The target is a bacterial four helix bundle protein.

Target sequence: MGHKGFKDLAVWQKAKDLAVSIYRISNSEMKSVDFGLRDQVRRSAVSVASNLAEGDERDTDKESVRYFFIAKGSVAELRTQLQIAHESGYLNGTMYETLEKEYSTLGKRIGKLIQARRTSPRL

Starting binder sequence: MSRKERISELSEELSKGFRELRAKYAKDEDYDDDAFDAVGKAGIKIYRENIGNPNFSPEKALEAAAKAVAEVLRKRKEARQ

Computed backbone of the complex, before any changes:
Amino acid sequence: MGHKGFKDLAVWQKAKDLAVSIYRISNSEMKSVDFGLRDQVRRSAVSVASNLAEGDERDTDKESVRYFFIAKGSVAELRTQLQIAHESGYLNGTMYETLEKEYSTLGKRIGKLIQARRTSPRL
Amino acid sequence: MSRKERISELSEELSKGFRELRAKYAKDEDYDDDAFDAVGKAGIKIYRENIGNPNFSPEKALEAAAKAVAEVLRKRKEARQ
Repeated sequence: MGHKGFKDLAVWQKAKDLAVSIYRISNSEMKSVDFGLRDQVRRSAVSVASNLAEGDERDTDKESVRYFFIAKGSVAELRTQLQIAHESGYLNGTMYETLEKEYSTLGKRIGKLIQARRTSPRL
Repeated sequence: MSRKERISELSEELSKGFRELRAKYAKDEDYDDDAFDAVGKAGIKIYRENIGNPNFSPEKALEAAAKAVAEVLRKRKEARQ
């Protein structure tokens, strides 16, 4: 058995913490951006954590990997939305660089989780 | 349409398109981090080159993303042969 539940999964813990940061930052730093883009970054951030949790709860590694790929996609989606916000003048450079680094690292960690599940299945 | 609404709509269309492309190719055995990254890299490059262009269409960015991921997968298959 791997974990005692998805809350013990390190990438989930980080994804959850970053999602809280996204809500805080989008409230304070993206006040002038359209509500649509703010809602998009929030949805993407929550989706990362949600799909990591779903993947950890699946019965097979094949199904787990499918959800982990969705989570990795939400990371890239969020990085895209943050870059659009920054380059459009709605997110300052220091905040953008911090979030970009954190989510880039998270995406790579999810990629390694996928690789491990494909090469060393738990079930 | 305001500048803010246009940016938001473009962001939504790119996100949906990248998601669909990744889902389409996620079944491929050769789909890896490079193929995954190719979608965003190619699409965002076209977006950046056209920021401020009132006639820019997300379709160009999505077409570039589709070509980029297909090319990565093609090269992987050729390397295996």

All structures and binding effects described here are predicted by computation, and none has been measured.

## Candidate 1: Ser15Tyr

Ser15, on the binder's first helix, rests against target Glu77 and hydrogen bonds to target Gln81. With Ser15Tyr, predicted association is strongly disfavored relative to the starting design, which remains the template, the best design so far. The altered binder cannot be placed reliably on the target. A likely reason is that a site suited to serine's small side chain has no room for an aromatic ring.

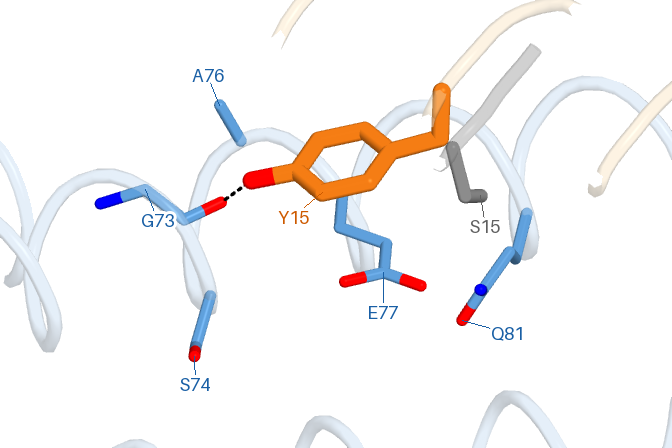
Ser15Tyr, with the old side chain in gray, the new one in orange, and target Gly73, Ser74, Ala76, Glu77 and Gln81 in blue. Here and below, any dashes link polar atoms that lie close in one sampled model; the discussion ignores those that don't recur across predictions.

## Candidate 2: Ser8Arg

Two turns earlier, binder Ser8 lies against the target's Asp34 and Gly36 and hydrogen bonds to its Gln40 and the backbone of its Leu37. Ser8Arg is a predicted regression from the template and is dropped. No dependable bound arrangement emerges. Serine can reach the target's backbone only at close range, so the long arginine probably crowds this spot.

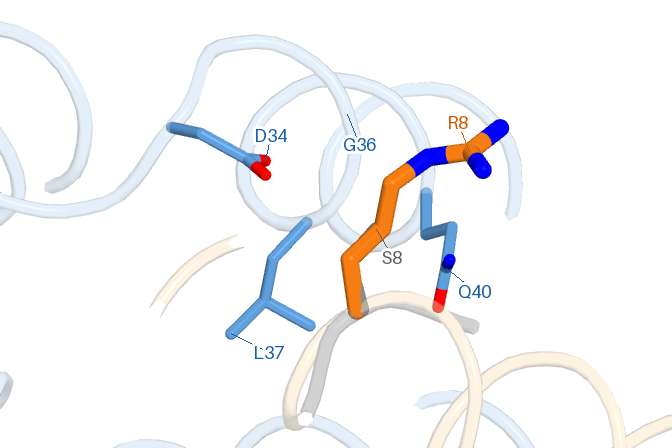
Ser8Arg beside target Asp34, Gly36, Leu37 and Gln40.

## Candidate 3: Ser11Gln+Arg19Asn

On the first helix, binder Ser11 hydrogen bonds to target Gln40 and touches target Ile84, while binder Arg19 forms a salt bridge with target Glu77. Ser11Gln+Arg19Asn greatly weakens predicted binding, so the template stands. The new contacts are uncertain. Glutamine adds bulk and asparagine removes a charge, but their effects cannot be separated here.

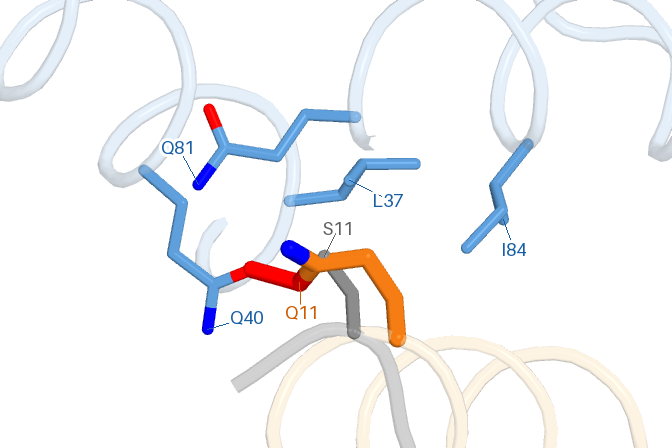
Ser11Gln among target Leu37, Gln40, Gln81 and Ile84.

## Candidate 4: Ile51Gln

Ile51, in the loop after the binder's second helix, leans on target Glu87. Placed in the template, Ile51Gln leaves predicted binding about where it was and is not kept. The glutamine finds no lasting partner, while elsewhere binder Arg22 gains contact with target Gly73 and Glu77. The isoleucine's contact seems either minor or easily compensated.

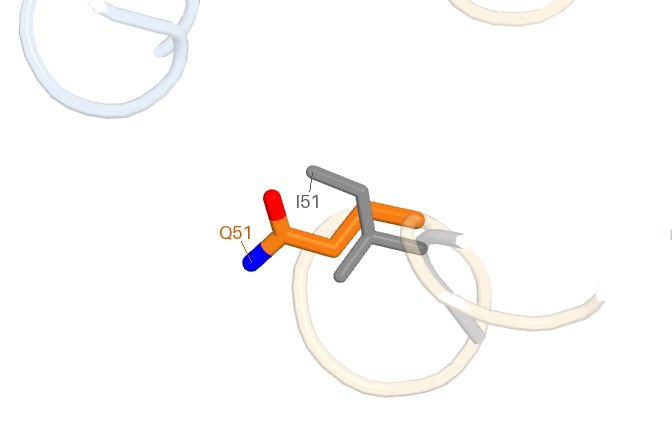
Ile51Gln, with the old binder overlaid on the new pose and no target residue near enough to draw.

## Candidate 5: Lys4Glu

Lys4, near the start of the binder's first helix, hydrogen bonds to the backbone of target Ser32 and lies against target Ser32, Asp34 and Tyr90. For the binder carrying Lys4Glu, predicted association is strongly favored, and it becomes the template.

Glu4 hydrogen bonds to target Ser32 and Tyr90 and nestles against target Phe35 and Tyr90. Binder Ser8 also gains a hydrogen bond to the backbone of target Gly36, though it and binder Glu12 lose side-chain hydrogen bonds to target Gln40. A carboxylate is a good acceptor for serine and tyrosine hydroxyls, which may matter more than keeping a positive charge near target Asp34.

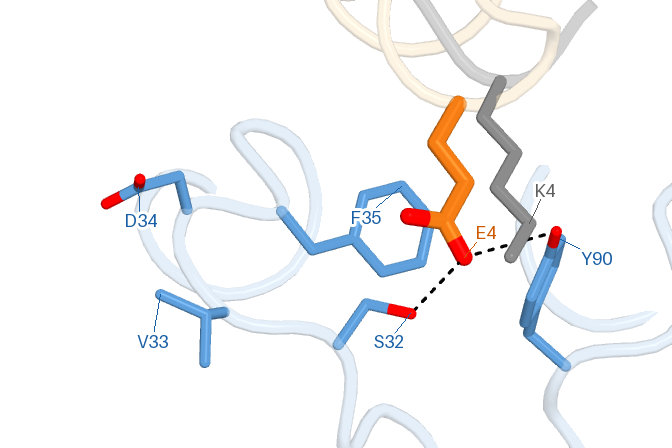
Lys4Glu with target Ser32, Val33, Asp34, Phe35 and Tyr90.

## Candidate 6: Ile7Trp

Binder Ile7, a turn further along, only grazes target Leu37, Ile84, Ser88 and Tyr90. Ile7Trp is a large step back in computed binding and is discarded. Tryptophan does reach target Ser88, but binder Arg3, Glu4 and Ser8 lose hydrogen bonds to target Ser88, Ser32 and Gly36, respectively. The big ring plausibly wedges this end of the helix away from its partners.

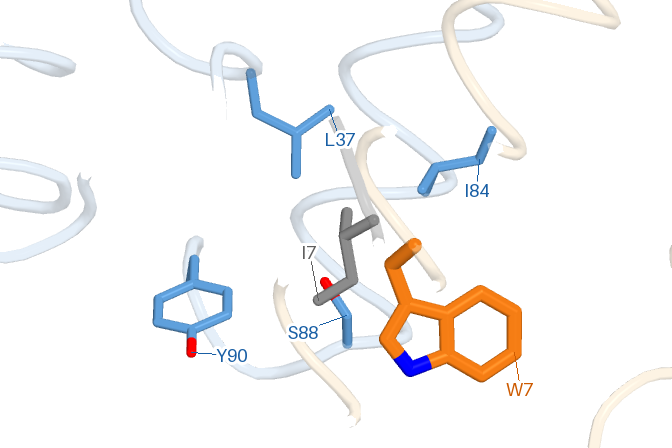
Ile7Trp facing target Leu37, Ile84, Ser88 and Tyr90.

## Candidate 7: Ser11Leu+Arg22His

Binder Ser11 hydrogen bonds to target Gln40. Further down the helix, binder Arg22 touches target Gly73, hydrogen bonds to its backbone and forms a salt bridge with target Glu77. The modelled effect of Ser11Leu+Arg22His is to weaken binding sharply, and the template stays.

The binder's placement becomes unreliable. Leucine's side chain cannot hydrogen bond, and histidine is shorter than arginine and mostly neutral. Both candidates that enlarge Ser11 fare badly, which suggests a tight site, although each carries a second change.

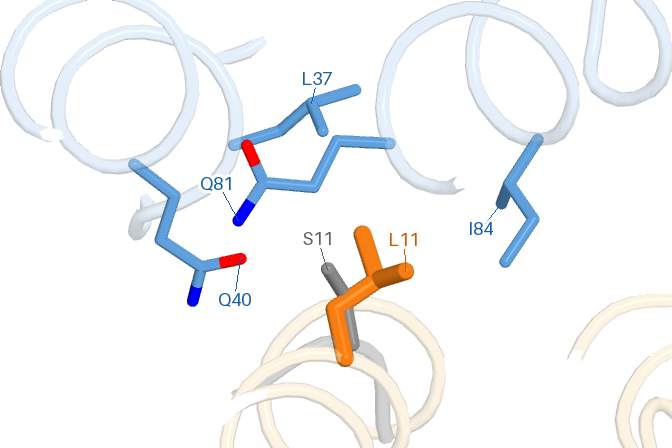
Ser11Leu among target Leu37, Gln40, Gln81 and Ile84.

## Candidate 8: Gly52Asp

Gly52, in the loop after the binder's second helix, has no persistent contact with the target. Gly52Asp shifts predicted binding very favorably and joins Lys4Glu in the template.

Asp52 does not engage the target either. Elsewhere, binder Glu29 meets target Arg118, and binder Arg3 loses its hydrogen bond to the backbone of target Ser88. These contacts do not explain so large a gain. Aspartate may restrain a flexible loop, but that is conjecture.

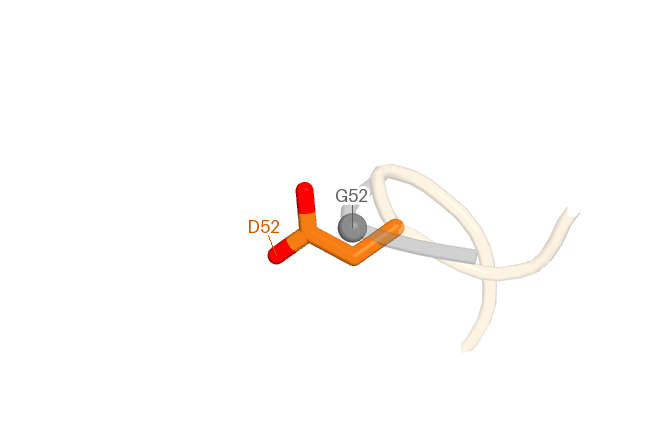
Gly52Asp, with no target residue close enough to show.

## Candidate 9: Phe18Ile

Phe18, on the binder's first helix, has no consistent target partner in this template. With Phe18Ile, predicted association is disfavored, and the template is unchanged. Isoleucine touches target Glu77, and binder Arg19 and Arg22 gain packing against target Glu77 and Ile70, respectively. The added contacts do not account for the decline; perhaps the ring helps support the binder's own fold.

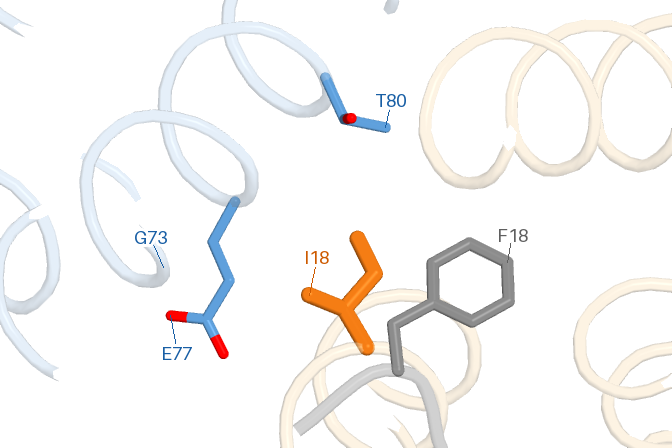
Phe18Ile near target Gly73, Glu77 and Thr80.

## Candidate 10: Arg22Ala+Tyr47Ile

Binder Arg22 lies across target Phe69 and Gly73 and pairs with target Glu77. Tyr47, on the binder's second helix, covers target Ile84 and hydrogen bonds to target Ser88. Arg22Ala+Tyr47Ile is a large predicted regression and is set aside.

Ala22 hardly reaches the target, and Ile47 touches target Gln83 and Ile84 without the hydrogen bond. The binder shifts, and its Phe36 loses hold of target Phe69 and Gly73. Shortening either side chain could be what unseats it.

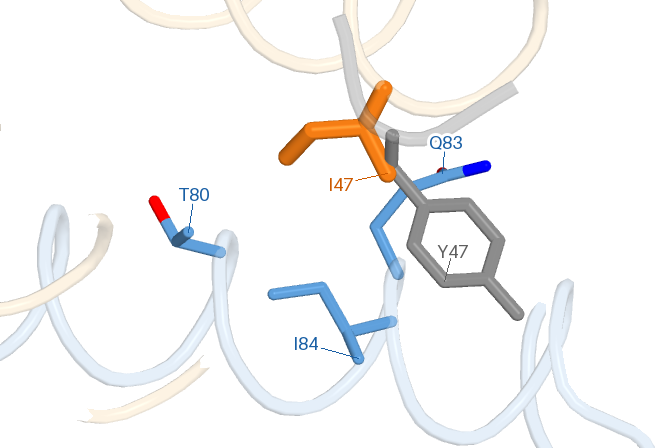
Tyr47Ile with target Thr80, Gln83 and Ile84, the old binder overlaid on the new pose.

## Candidate 11: Leu10Ile

Leu10, on the binder's first helix, makes no sustained target contact. Leu10Ile weakens predicted binding and is not adopted. Ile10 also stays clear of the target, yet binder Arg22 and Glu29 lose contact with target Phe69 and Arg118, while binder Ile44 gains target Thr80. The effect is presumably indirect: isoleucine branches next to the backbone and suits helices less well than leucine.

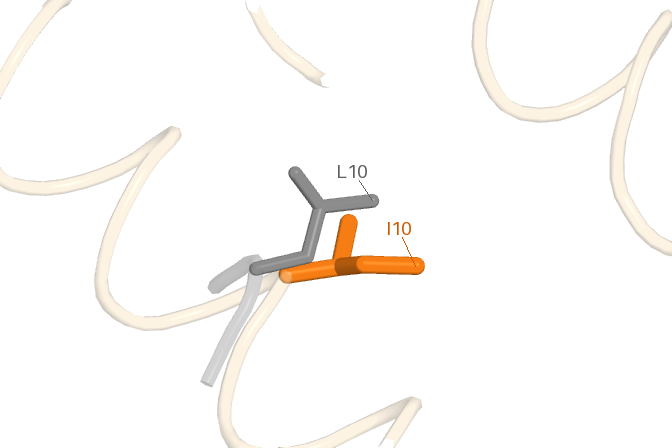
Leu10Ile, with no target residue within drawing range.

## Candidate 12: Ala26Arg+Ile44Asn

Binder Ala26, late in the first helix, touches target Phe69, and binder Ile44, on the second, rests on target Gln83. Placed in the template, Ala26Arg+Ile44Asn shifts predicted binding very unfavorably, and neither change is kept.

Both positions retain their partners, and Asn44 adds a hydrogen bond to target Gln83. However, binder Arg22 comes off target Phe69 and Gly73. Crowding by the new arginine or loss of isoleucine's nonpolar surface could be responsible.

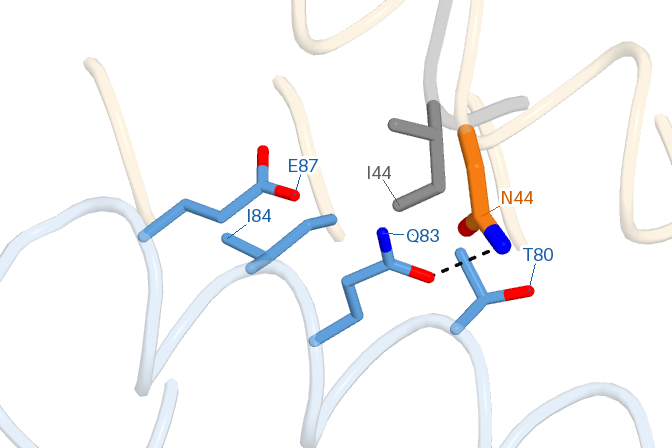
Ile44Asn beside target Thr80, Gln83, Ile84 and Glu87.

## Candidate 13: Glu29Asp

Glu29, in the loop between the binder's first two helices, lies against target Arg118. With Glu29Asp, predicted association is on par with the template, which keeps glutamate. Asp29 holds the contact and adds a salt bridge to the same arginine, while binder Tyr47 loses its hydrogen bond to target Ser88. Gains and losses may cancel, and salt bridges exposed to water often contribute little.

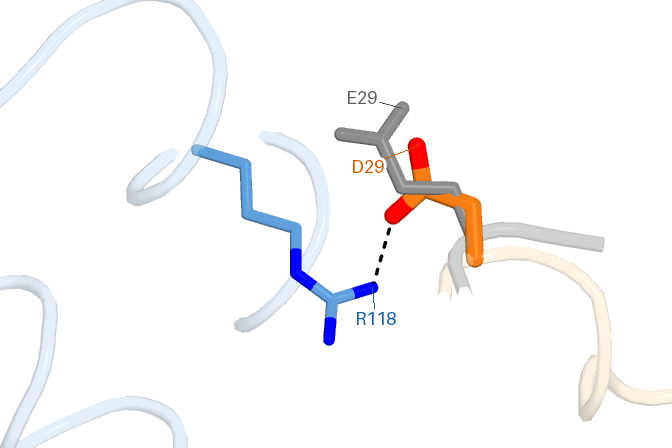
Glu29Asp next to target Arg118.

## Candidate 14: Ser15Arg+Arg48Lys

Binder Ser15 still touches target Glu77 and hydrogen bonds to target Gln81, while Arg48 on the binder's second helix forms a salt bridge with target Glu87. Ser15Arg+Arg48Lys falls far below the template in computed binding and is dropped. No trustworthy complex results. Lysine preserves the charge at position 48, so crowding at 15, as suspected with tyrosine, is the likelier cause, though it is not isolated here.

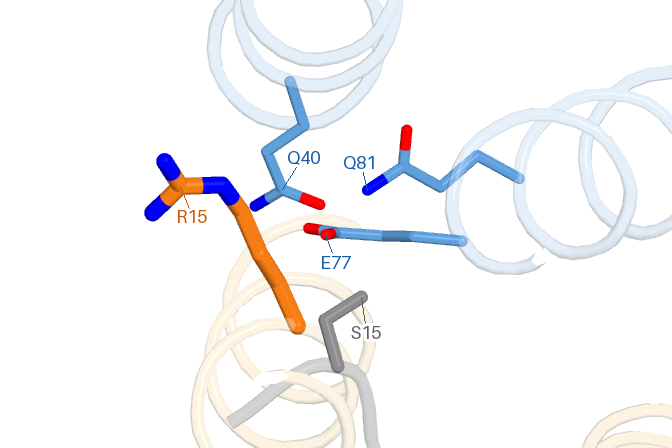
Ser15Arg with target Gln40, Glu77 and Gln81.

## Candidate 15: Ile7Tyr+Ser15Thr

Binder Ile7 brushes target Leu37, Ile84, Ser88 and Tyr90, and binder Ser15 sits by target Glu77 and Gln81. Ile7Tyr+Ser15Thr is expected to weaken binding greatly, so the template holds. The complex is too uncertain to read contacts from. Tyrosine may crowd position 7 as tryptophan seems to, and even threonine's extra methyl group may be too much at 15.

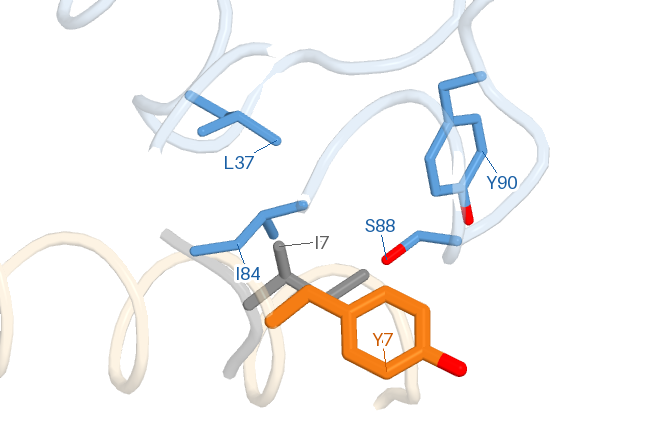
Ile7Tyr facing target Leu37, Ile84, Ser88 and Tyr90.

## Candidate 16: Phe18Ile+Tyr25Met

On the binder's first helix, Phe18 lacks a regular target contact and Tyr25 only skims target Phe69. Phe18Ile+Tyr25Met shifts predicted binding favorably, and both changes enter the template.

Ile18 fits against target Ala76 and Glu77, and Met25 settles on target Phe69. Binder Arg22 trades packing on target Gly73 for Ile70, and binder Glu29 gains a salt bridge with target Lys62. Since Phe18Ile alone is unfavorable in the same template, Tyr25Met makes the difference, perhaps because flexible methionine molds to the target's ring. Whether it would help without Ile18 is untested.

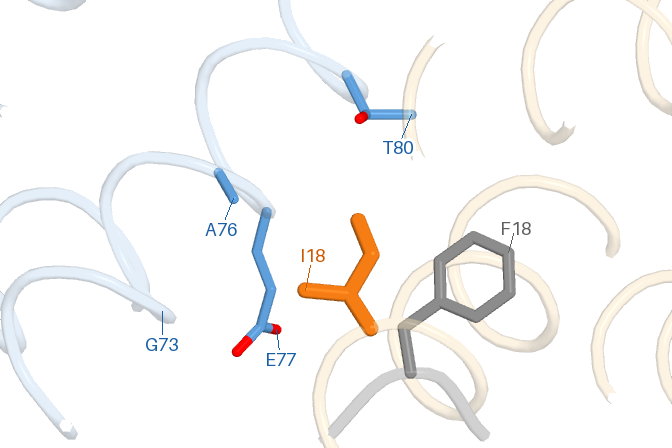
Phe18Ile near target Gly73, Ala76, Glu77 and Thr80.

## Candidate 17: Glu12Thr

Glu12, midway along the binder's first helix, now makes only glancing contact with target Gln40. For the binder carrying Glu12Thr, predicted association roughly matches the template, which is retained. Thr12 hydrogen bonds to target Gln40, but that bond may simply replace one to water, with little net benefit.

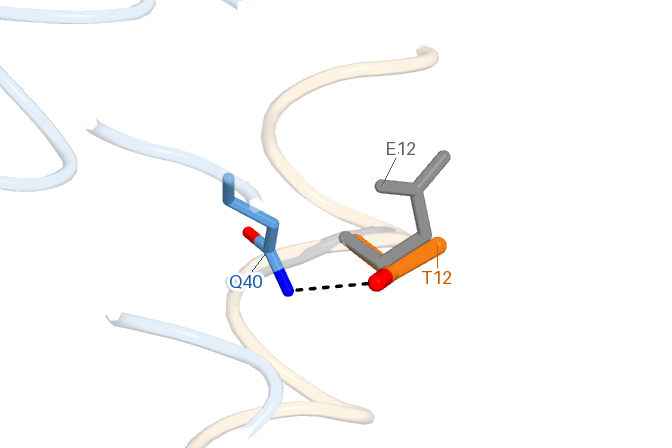
Glu12Thr beside target Gln40.

## Candidate 18: Arg19Glu

Binder Arg19 lies against target Glu77 and forms a salt bridge with it. Arg19Glu brings essentially no change in predicted binding and is not carried forward. Glu19 still touches target Glu77, now with like charges close together. The contacts do not explain this tolerance, though water may screen the charges. The result also points to Ser11Gln as the likelier problem in candidate 3.

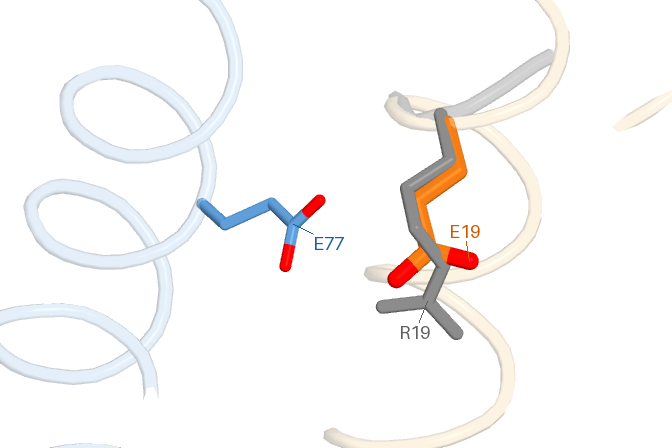
Arg19Glu beside target Glu77.

## The resulting design

The best design overall carries Lys4Glu+Phe18Ile+Tyr25Met+Gly52Asp. It is predicted to bind far better than the start, and its interface is modelled with confidence.

Final binder sequence: MSREERISELSEELSKGIRELRAKMAKDEDYDDDAFDAVGKAGIKIYRENIDNPNFSPEKALEAAAKAVAEVLRKRKEARQ

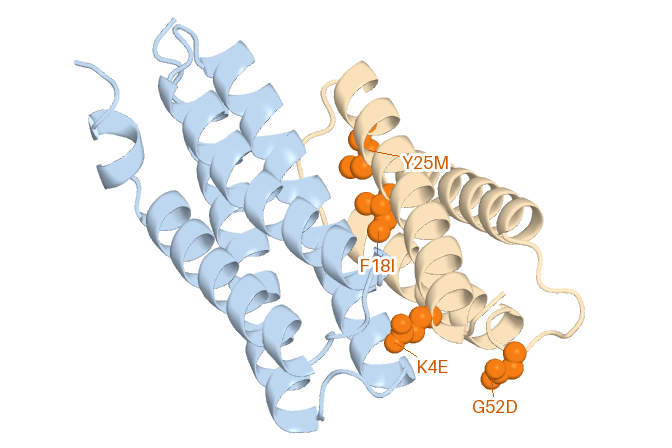
The whole final complex, with the target in pale blue, the binder in pale orange and side chains that differ from the start as orange spheres.

## What this target wants from a binder

Along the binder's first helix, the predictions favor glutamate at position 4, hydrogen bonding to target Ser32 and Tyr90, and a moderately sized isoleucine at 7. Small serines at 8, 11 and 15 supply hydrogen bonds to the target's Gly36 and Leu37 backbone, Gln40 and Gln81. Further on, binder Ile18 and Met25 are favored together, with Met25, Arg22 and Ala26 gathering around target Phe69.

The binder's Tyr31 and Phe36 join that patch, and its Asp37 pairs with target Arg79, though these positions are never varied. The favored design also keeps nonpolar Ile44 on target Gln83, Tyr47 on target Ile84 and Ser88, and positive Arg48 by target Glu87, each tested only in a paired change. Away from the interface, aspartate is preferred to glycine at binder position 52, and leucine to isoleucine at 10. Binder positions 12, 19, 29 and 51 tolerate the single changes tried.

The predictions argue against aromatic rings at binder position 7, bulky side chains at 8, 15 and probably 11, and shortening 22 and 47 together. They favor preserving the close fit of the first helix over adding an isolated hydrogen bond or salt bridge.